Scientist: The target is a barstar family protein from Tomitella: MTEIEKFAAAGGHLVGVARPGDTGAGEVIVALESAGFAVSTVSAEHMHTVGGVFEEFSAALEFPDYFGNNKDAFDECMRELDEIVGEASGHAVVIRHASELLADEPDELEWFVDAFEFYGEHYGDAEVEFRVLLVVAPGEADGVQERWRDFGADPVELG

The starting nanobody is: QVQLQESGGGLVQAGGSLRLSCAASGRRSLMYILGWFRQAPGTEREFVAAIKRVAGSTYYADSVKGRFTISIDKAKNTVYLQMNSLKPEDTAVYYCAAASGGDFPENPDYWGQGTQVTVSS

A model of the two together, with the target as the first chain:
């Protein structure tokens, strides 16, 4: 199995890294969709701060109108993706321009990584797969992977 | 499976301080909320404080607001209760508790064994 096929398979890694384009992130997204994942895409161009994360996810994933733009509300929505984006064999979040994530509040990346690790376990307990795909220009991939590893993630390079 | 182990209890004079610790182990998804309850002899167990692990939001019973502070060290997976300005009525067995859902104050899923706090006048 290719690394992309392993990532989309049951029990695959939580966090993947791929370059932009059809032969990078595009192939990963196709593999995820073919495996029954609901795929949601956000751009870190709009997520330089925690507030930006809330706004971008709320818009892209269509969080309910009562979403309060805080970490507690975000956590509640992210734990209920079956109700928000629909039931699926798995949920995947694609983060475009991932090197820019929380660039204005870099200490907050620890929160983000810890939250998504928690969501992976949360969905796994219900036998639903969960993935984060970090889309990163090739020259930035090592730095992004190192920052995510610093906070306890185990990203895999997918191409 | 979650295991919770409290420490830091003891005897303290009124007006003093203690810090309780709760070392947690098990799947993180089962510990969405962690917190503290207490029970004095002849009373019902009562809510003291809680923290949501990921969001960091905190909640306190009115009787302890401004005196007690809950915090978490995510790297050690340990929850703390800093108790200041202690009063004799704070005397109780303090229990660490955890829940995977939003029913925390009413129905925690997991409990520690408890640690005794005694506040003398």
């Amino acid at each position: 199995m290719t690394e992309i096929e392993k990532f989309a398979a049951a029990g695959g890694h939580l966090v993947g890294v791929a370059r932009p384009g059809d032969t990078g992130a595009g192939e990963v997204i196709v593999a995820l969709e073919s495996a029954g994942f609901a795929v949601s895409t956000v751009s870190a161009e709009h997520m330089h701060t925690v507030g930006g994360v809330f706004e971008e996810f709320s818009a892209a994933l269509e969080f309910p109108d009562y979403f309060g733009n805080n970490k507690d509300a975000f956590d509640e929505c992210m734990r209920e993706l079956d109700e928000i984006v629909g039931e699926a064999s798995g949920h995947a979040v694609v983060i475009r321009h991932a090197s820019e994530l929380l660039a204005d509040e870099p200490d907050e990346l620890e929160w983000f990584v810890d939250a998504f690790e928690f969501y992976g376990e949360h969905y796994g307990d219900a036998e639903v797969e969960f993935r984060v795909l970090l889309v990163v220009a090739p020259g930035e991939a090592d730095g992004v992977q190192e920052r995510w590893r610093d906070f306890g993630a185990d990203p895999v390079e997918l191409g | 499976q979650v295991q919770l182990q409290e420490s830091g209890g003891g005897l303290v004079q009124a007006g003093g301080s203690l810090r309780l610790s709760c070392a947690a182990s098990g799947r993180r998804s089962l510990m969405y909320i962690l917190g503290w309850f207490r029970q004095a002899p002849g009373t019902e167990r009562e809510f003291v404080a809680a923290i949501k692990r990921v969001a960091g939001s905190t909640y306190y019973a009115d009787s302890v607001k401004g005196r007690f502070t809950i915090s978490i060290d995510k790297a050690k997976n340990t929850v703390y209760l800093q108790m200041n300005s202690l009063k004799p009525e704070d005397t109780a067995v303090y229990y660490c508790a955890a829940a995977s859902g939003g029913d925390f104050p009413e129905n925690p899923d997991y409990w520690g064994q408890g640690t005794q706090v005694t506040v003398s006048s």

Colleague: All structures and binding outcomes here are computed predictions, not measurements.

Scientist: Numbering sequentially along each chain, what does S29V/V54I do to the nanobody?

Colleague: Predicted affinity decreases sharply. Originally, Ser29 in CDR1 hydrogen-bonds to target Glu121 and Asp125, while Val54 in CDR2 rests against target Asp75, Ala115 and Phe118. The mutations remove a hydroxyl and add bulk, but the variant has no reliable binding geometry to show which matters.

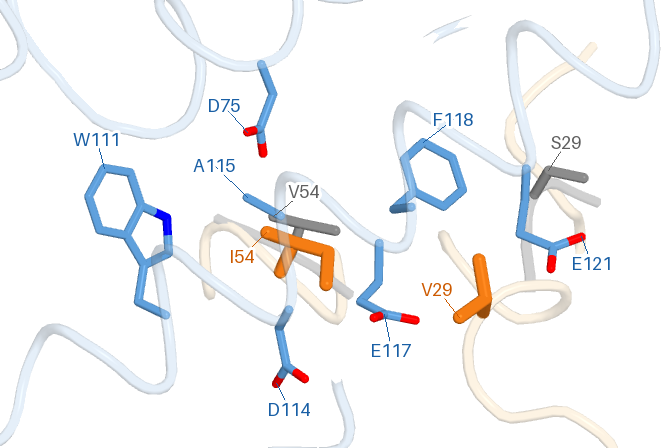
S29V/V54I near target Phe118 and Glu121, with old side chains gray, new ones orange and target residues blue. Each close-up shows one of several predicted models, with close polar atoms joined by dashes; the text goes by what most predictions agree on, which may be fewer bonds.

Scientist: What about K52N/G102Y?

Colleague: Predicted affinity is lower. In CDR2, Lys52's salt bridge to target Asp72 becomes a hydrogen bond from asparagine. In CDR3, Tyr102 reaches target Glu76, where glycine had no stable contact. That gain may not repay the lost charge pairing.

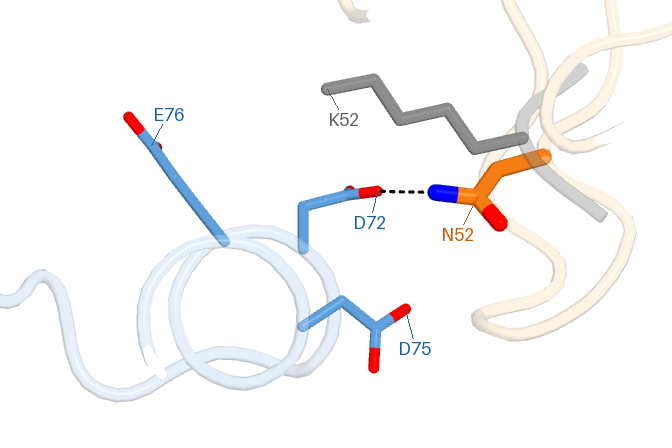
K52N beside target Asp72, Asp75 and Glu76.

Scientist: And R27K/L30G, both in CDR1?

Colleague: Predicted affinity is essentially unchanged, so the starting sequence remains the working design. Lys27 preserves arginine's salt bridge to target Asp125, suggesting that either positive side chain serves. Neither leucine nor glycine at binder position 30 consistently touches the target.

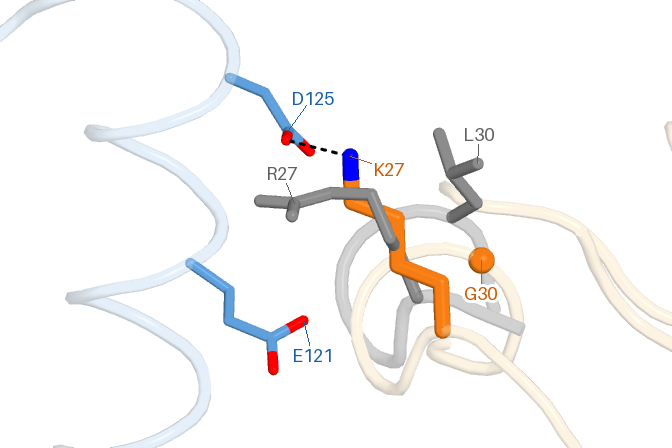
R27K/L30G with target Glu121 and Asp125.

Scientist: How does R28P/A55I fare?

Colleague: Predicted affinity is much lower, and the variant cannot be placed with confidence. Proline removes the charge that CDR1's Arg28 pairs with target Asp114, and it constrains the backbone. Isoleucine may crowd the spot where CDR2's Ala55 meets target Lys71 and Asp72.

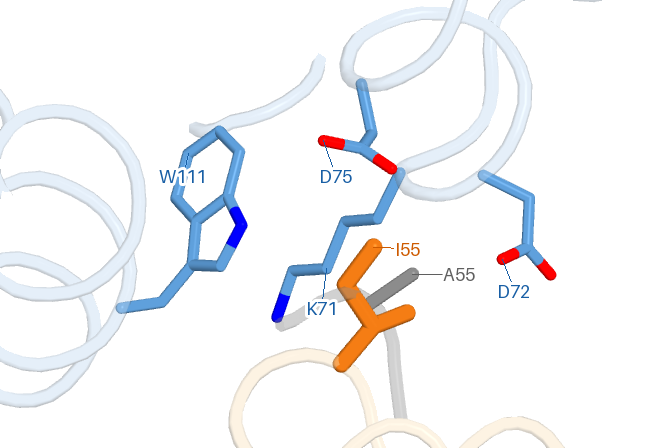
A55I near target Lys71, Asp72 and Asp75.

Scientist: What happens with S29R/S100W?

Colleague: There is a large decrease in predicted affinity. Ser29 normally bonds to target Glu121 and Asp125, and CDR3's Ser100 makes a backbone hydrogen bond with target Arg79. Bulky replacements may not fit, though the modelled complex is too uncertain to tell.

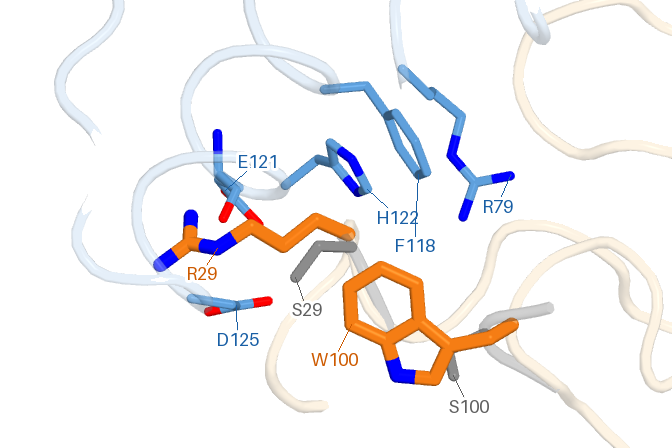
S29R/S100W overlaid on the working design's pose, near target Arg79, Glu121 and Asp125.

Scientist: And R28H/S29V?

Colleague: Predicted affinity decreases steeply, with no dependable pose. Mostly neutral histidine is probably a poor substitute for arginine opposite target Asp114, and valine's side chain cannot hydrogen-bond to target Asp125 as serine's can.

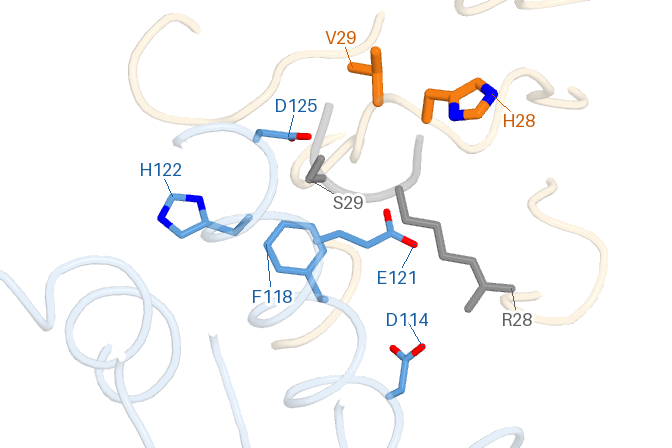
R28H/S29V overlaid on the working design's pose, near target Asp114, Glu121 and Asp125.

Scientist: What does R28Y/Y32W give?

Colleague: Far lower predicted affinity, and an unresolved binding mode. Tyrosine cannot keep Arg28's salt bridge, while tryptophan may be too large where CDR1's Tyr32 lies against target Arg79 and Phe118. Either mutation could be responsible.

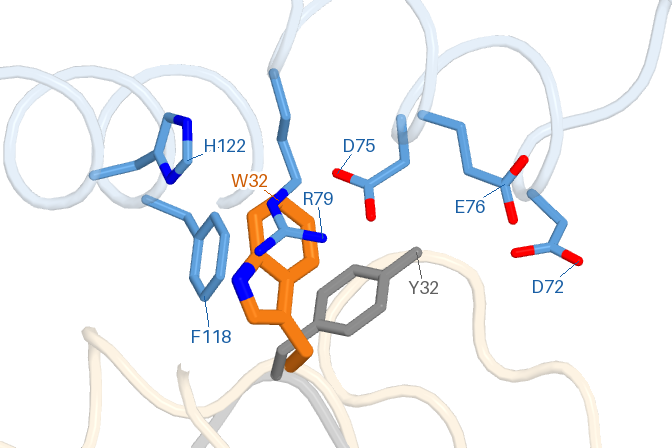
Y32W overlaid on the working design's pose, near target Arg79 and Phe118.

Scientist: How about L30K/V54P?

Colleague: Predicted affinity increases, and this becomes the working design. Pro54 keeps valine's contacts with target Asp75, Ala115 and Phe118 and adds Asp114. Its compact ring may suit this helical surface and steady the loop. Lys30 only grazes target Asp125, though it brings positive charge where leucine had no regular partner. Binder Arg27 and Arg28 gain packing against target Glu121, and Arg53 against target Phe118, while Lys52 loses its bridge to target Asp72. Neither mutation can be credited alone.

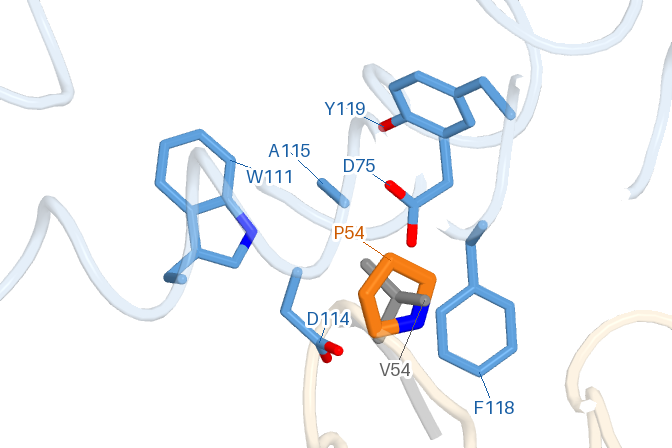
V54P among target Asp75, Asp114, Ala115 and Phe118.

Scientist: From there, what does R28W/Y32F do?

Colleague: Predicted affinity decreases greatly. In the working design, Arg28 pairs with target Asp114, Glu117 and Glu121, whereas Trp28 finds no lasting contact. Binder Arg27 also loses contacts with Glu121. Phe32 retains tyrosine's packing against target Arg79 and Phe118, so losing arginine seems the likelier cause.

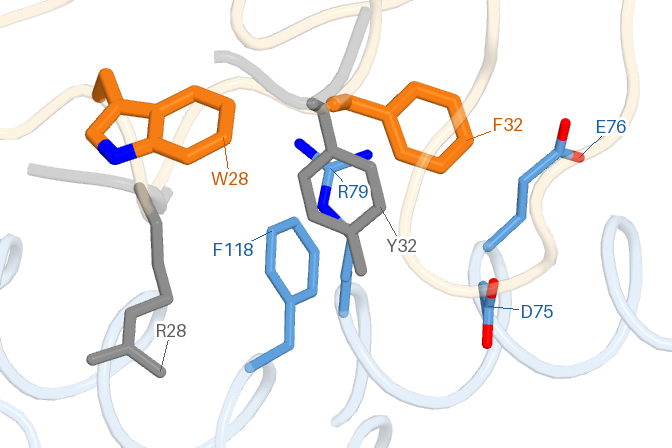
R28W/Y32F near target Arg79 and Phe118, with the earlier binder superimposed on the new pose.

Scientist: And P54Y/A55V?

Colleague: Predicted affinity is far lower, and no convincing complex emerges. Pro54 sits against target Ala115 and Phe118, and Ala55 lies close enough for a backbone hydrogen bond with target Asp75. Larger side chains plausibly push this loop away.

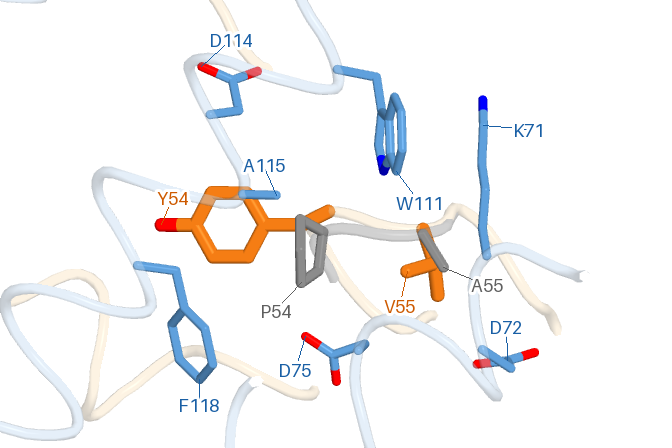
P54Y/A55V near target Lys71, Asp75 and Phe118.

Scientist: What about S29V/P54I?

Colleague: Predicted affinity again decreases sharply. These are the first variant's replacement residues, now alongside Lys30, and the pose is similarly uncertain. Losing serine's hydrogen bonding, proline's close fit, or both could explain it.

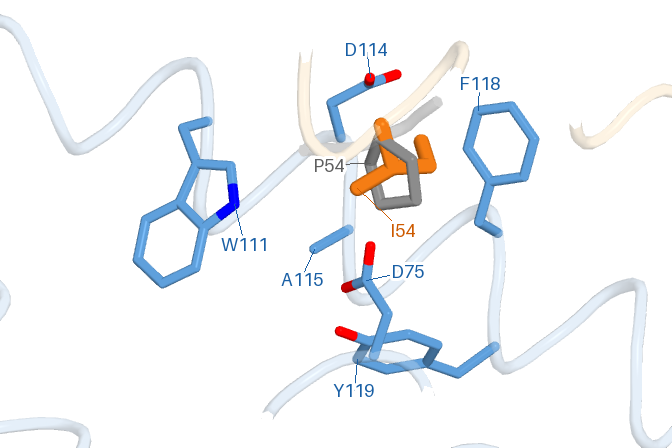
P54I overlaid on the working design's pose, near target Asp75, Ala115 and Phe118.

Scientist: How does R27Y/P54L compare?

Colleague: Its predicted affinity is much lower. Tyr27 merely brushes target Glu121, giving up arginine's hydrogen bond there and its salt bridge to target Asp125. Leu54 touches the same residues as proline, although binder Arg53 leaves target Phe118. The contacts point toward position 27 without clearing leucine.

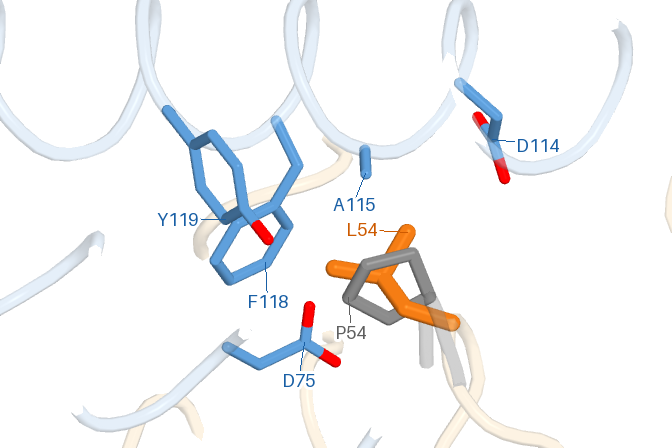
P54L beside target Asp75, Asp114, Ala115 and Phe118.

Scientist: And R28Y/Y32D?

Colleague: Predicted affinity decreases. Asp32 replaces tyrosine's packing against target Arg79 with a salt bridge and still touches target Phe118. However, Tyr28 keeps none of arginine's contacts, and binder Arg27 and Ser29 lose hydrogen bonds to target Glu121. The new charge pair may compensate only partly.

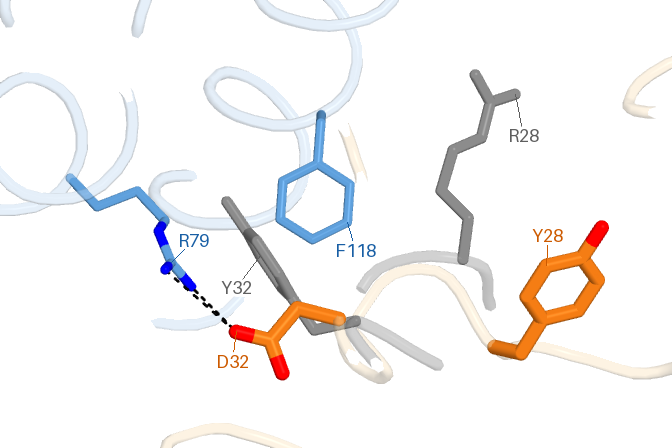
R28Y/Y32D near target Arg79 and Phe118, with the earlier binder superimposed on the new pose.

Scientist: What comes of R53Q/S57T, both in CDR2?

Colleague: Predicted affinity increases greatly, making this the working design. Gln53 stays against target Phe118 but gives up arginine's salt bridge to target Asp114. Thr57, with its extra methyl group, packs against target Asp72, where serine made a hydrogen bond. Elsewhere, binder Ser29 gains contact with target His122 and Tyr32 with target Glu76, while Arg28 loses its bridges to target Glu117 and Glu121. The loops may settle more favorably, but these exchanges do not clearly explain so large a gain or separate the two mutations.

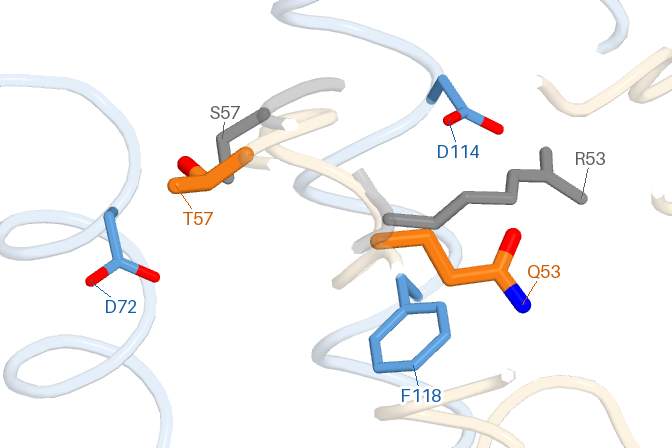
R53Q/S57T with target Asp72, Asp114 and Phe118.

Scientist: On that background, what does S29K/K30R do?

Colleague: Predicted affinity is far lower. Lys29 loses serine's hydrogen bonds and hardly reaches target Glu121. Arg30, unlike the peripheral lysine before it, forms salt bridges with target Glu117 and Glu121, while binder Arg28 switches from target Asp114 to Asp125. CDR1 appears to shift, and its new salt bridges seem not to replace the original fit.

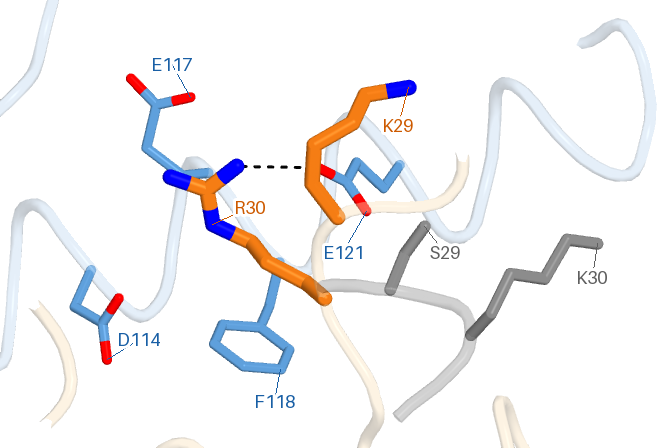
S29K/K30R near target Glu117 and Glu121, with the earlier binder superimposed on the new pose.

Scientist: And S29Y/Y59D?

Colleague: Predicted affinity decreases steeply. Tyr29 loses serine's contacts with target Glu121, His122 and Asp125, and binder Arg27 also lets go of Glu121. In CDR2, Tyr59 only skimmed target Asp72, and Asp59 has no stable partner. Bulk at position 29 and negative charge near an acidic surface could both contribute.

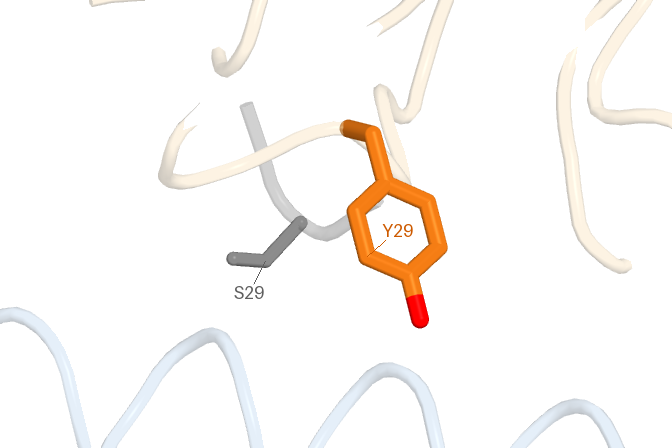
S29Y, with the earlier binder superimposed on the new pose.

Scientist: Which design comes out best overall?

Colleague: The one carrying L30K/R53Q/V54P/S57T, with a confidently modelled interface and much higher predicted affinity than the start: QVQLQESGGGLVQAGGSLRLSCAASGRRSKMYILGWFRQAPGTEREFVAAIKQPAGTTYYADSVKGRFTISIDKAKNTVYLQMNSLKPEDTAVYYCAAASGGDFPENPDYWGQGTQVTVSS

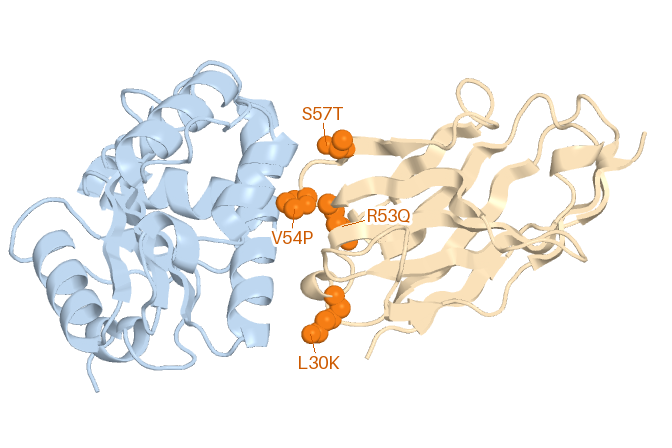
The final complex, with the target pale blue, the binder pale orange and the mutated side chains as orange spheres.

Scientist: So what does this target want from a binder?

Colleague: The predictions favor positive charges facing its acidic helices, with close packing around target Phe118. Binder Arg27, where lysine also appears acceptable, pairs with target Asp125. Arg28 and framework Lys74 pair with target Asp114, and Lys52 with target Asp72 and Glu76. Charge is not needed everywhere, since the best design has neutral Gln53.

They also favor a small hydrogen-bonding serine at binder position 29, tyrosine at 32 against target Glu76, Arg79 and Phe118, and compact Pro54, Ala55 and Thr57, with Ser100 keeping its backbone hydrogen bond to target Arg79. They argue against replacing Arg28, enlarging positions 29, 54 or 55, and removing the charge at 27 or 52. Because every variant pairs two mutations, these preferences for individual positions remain inferences.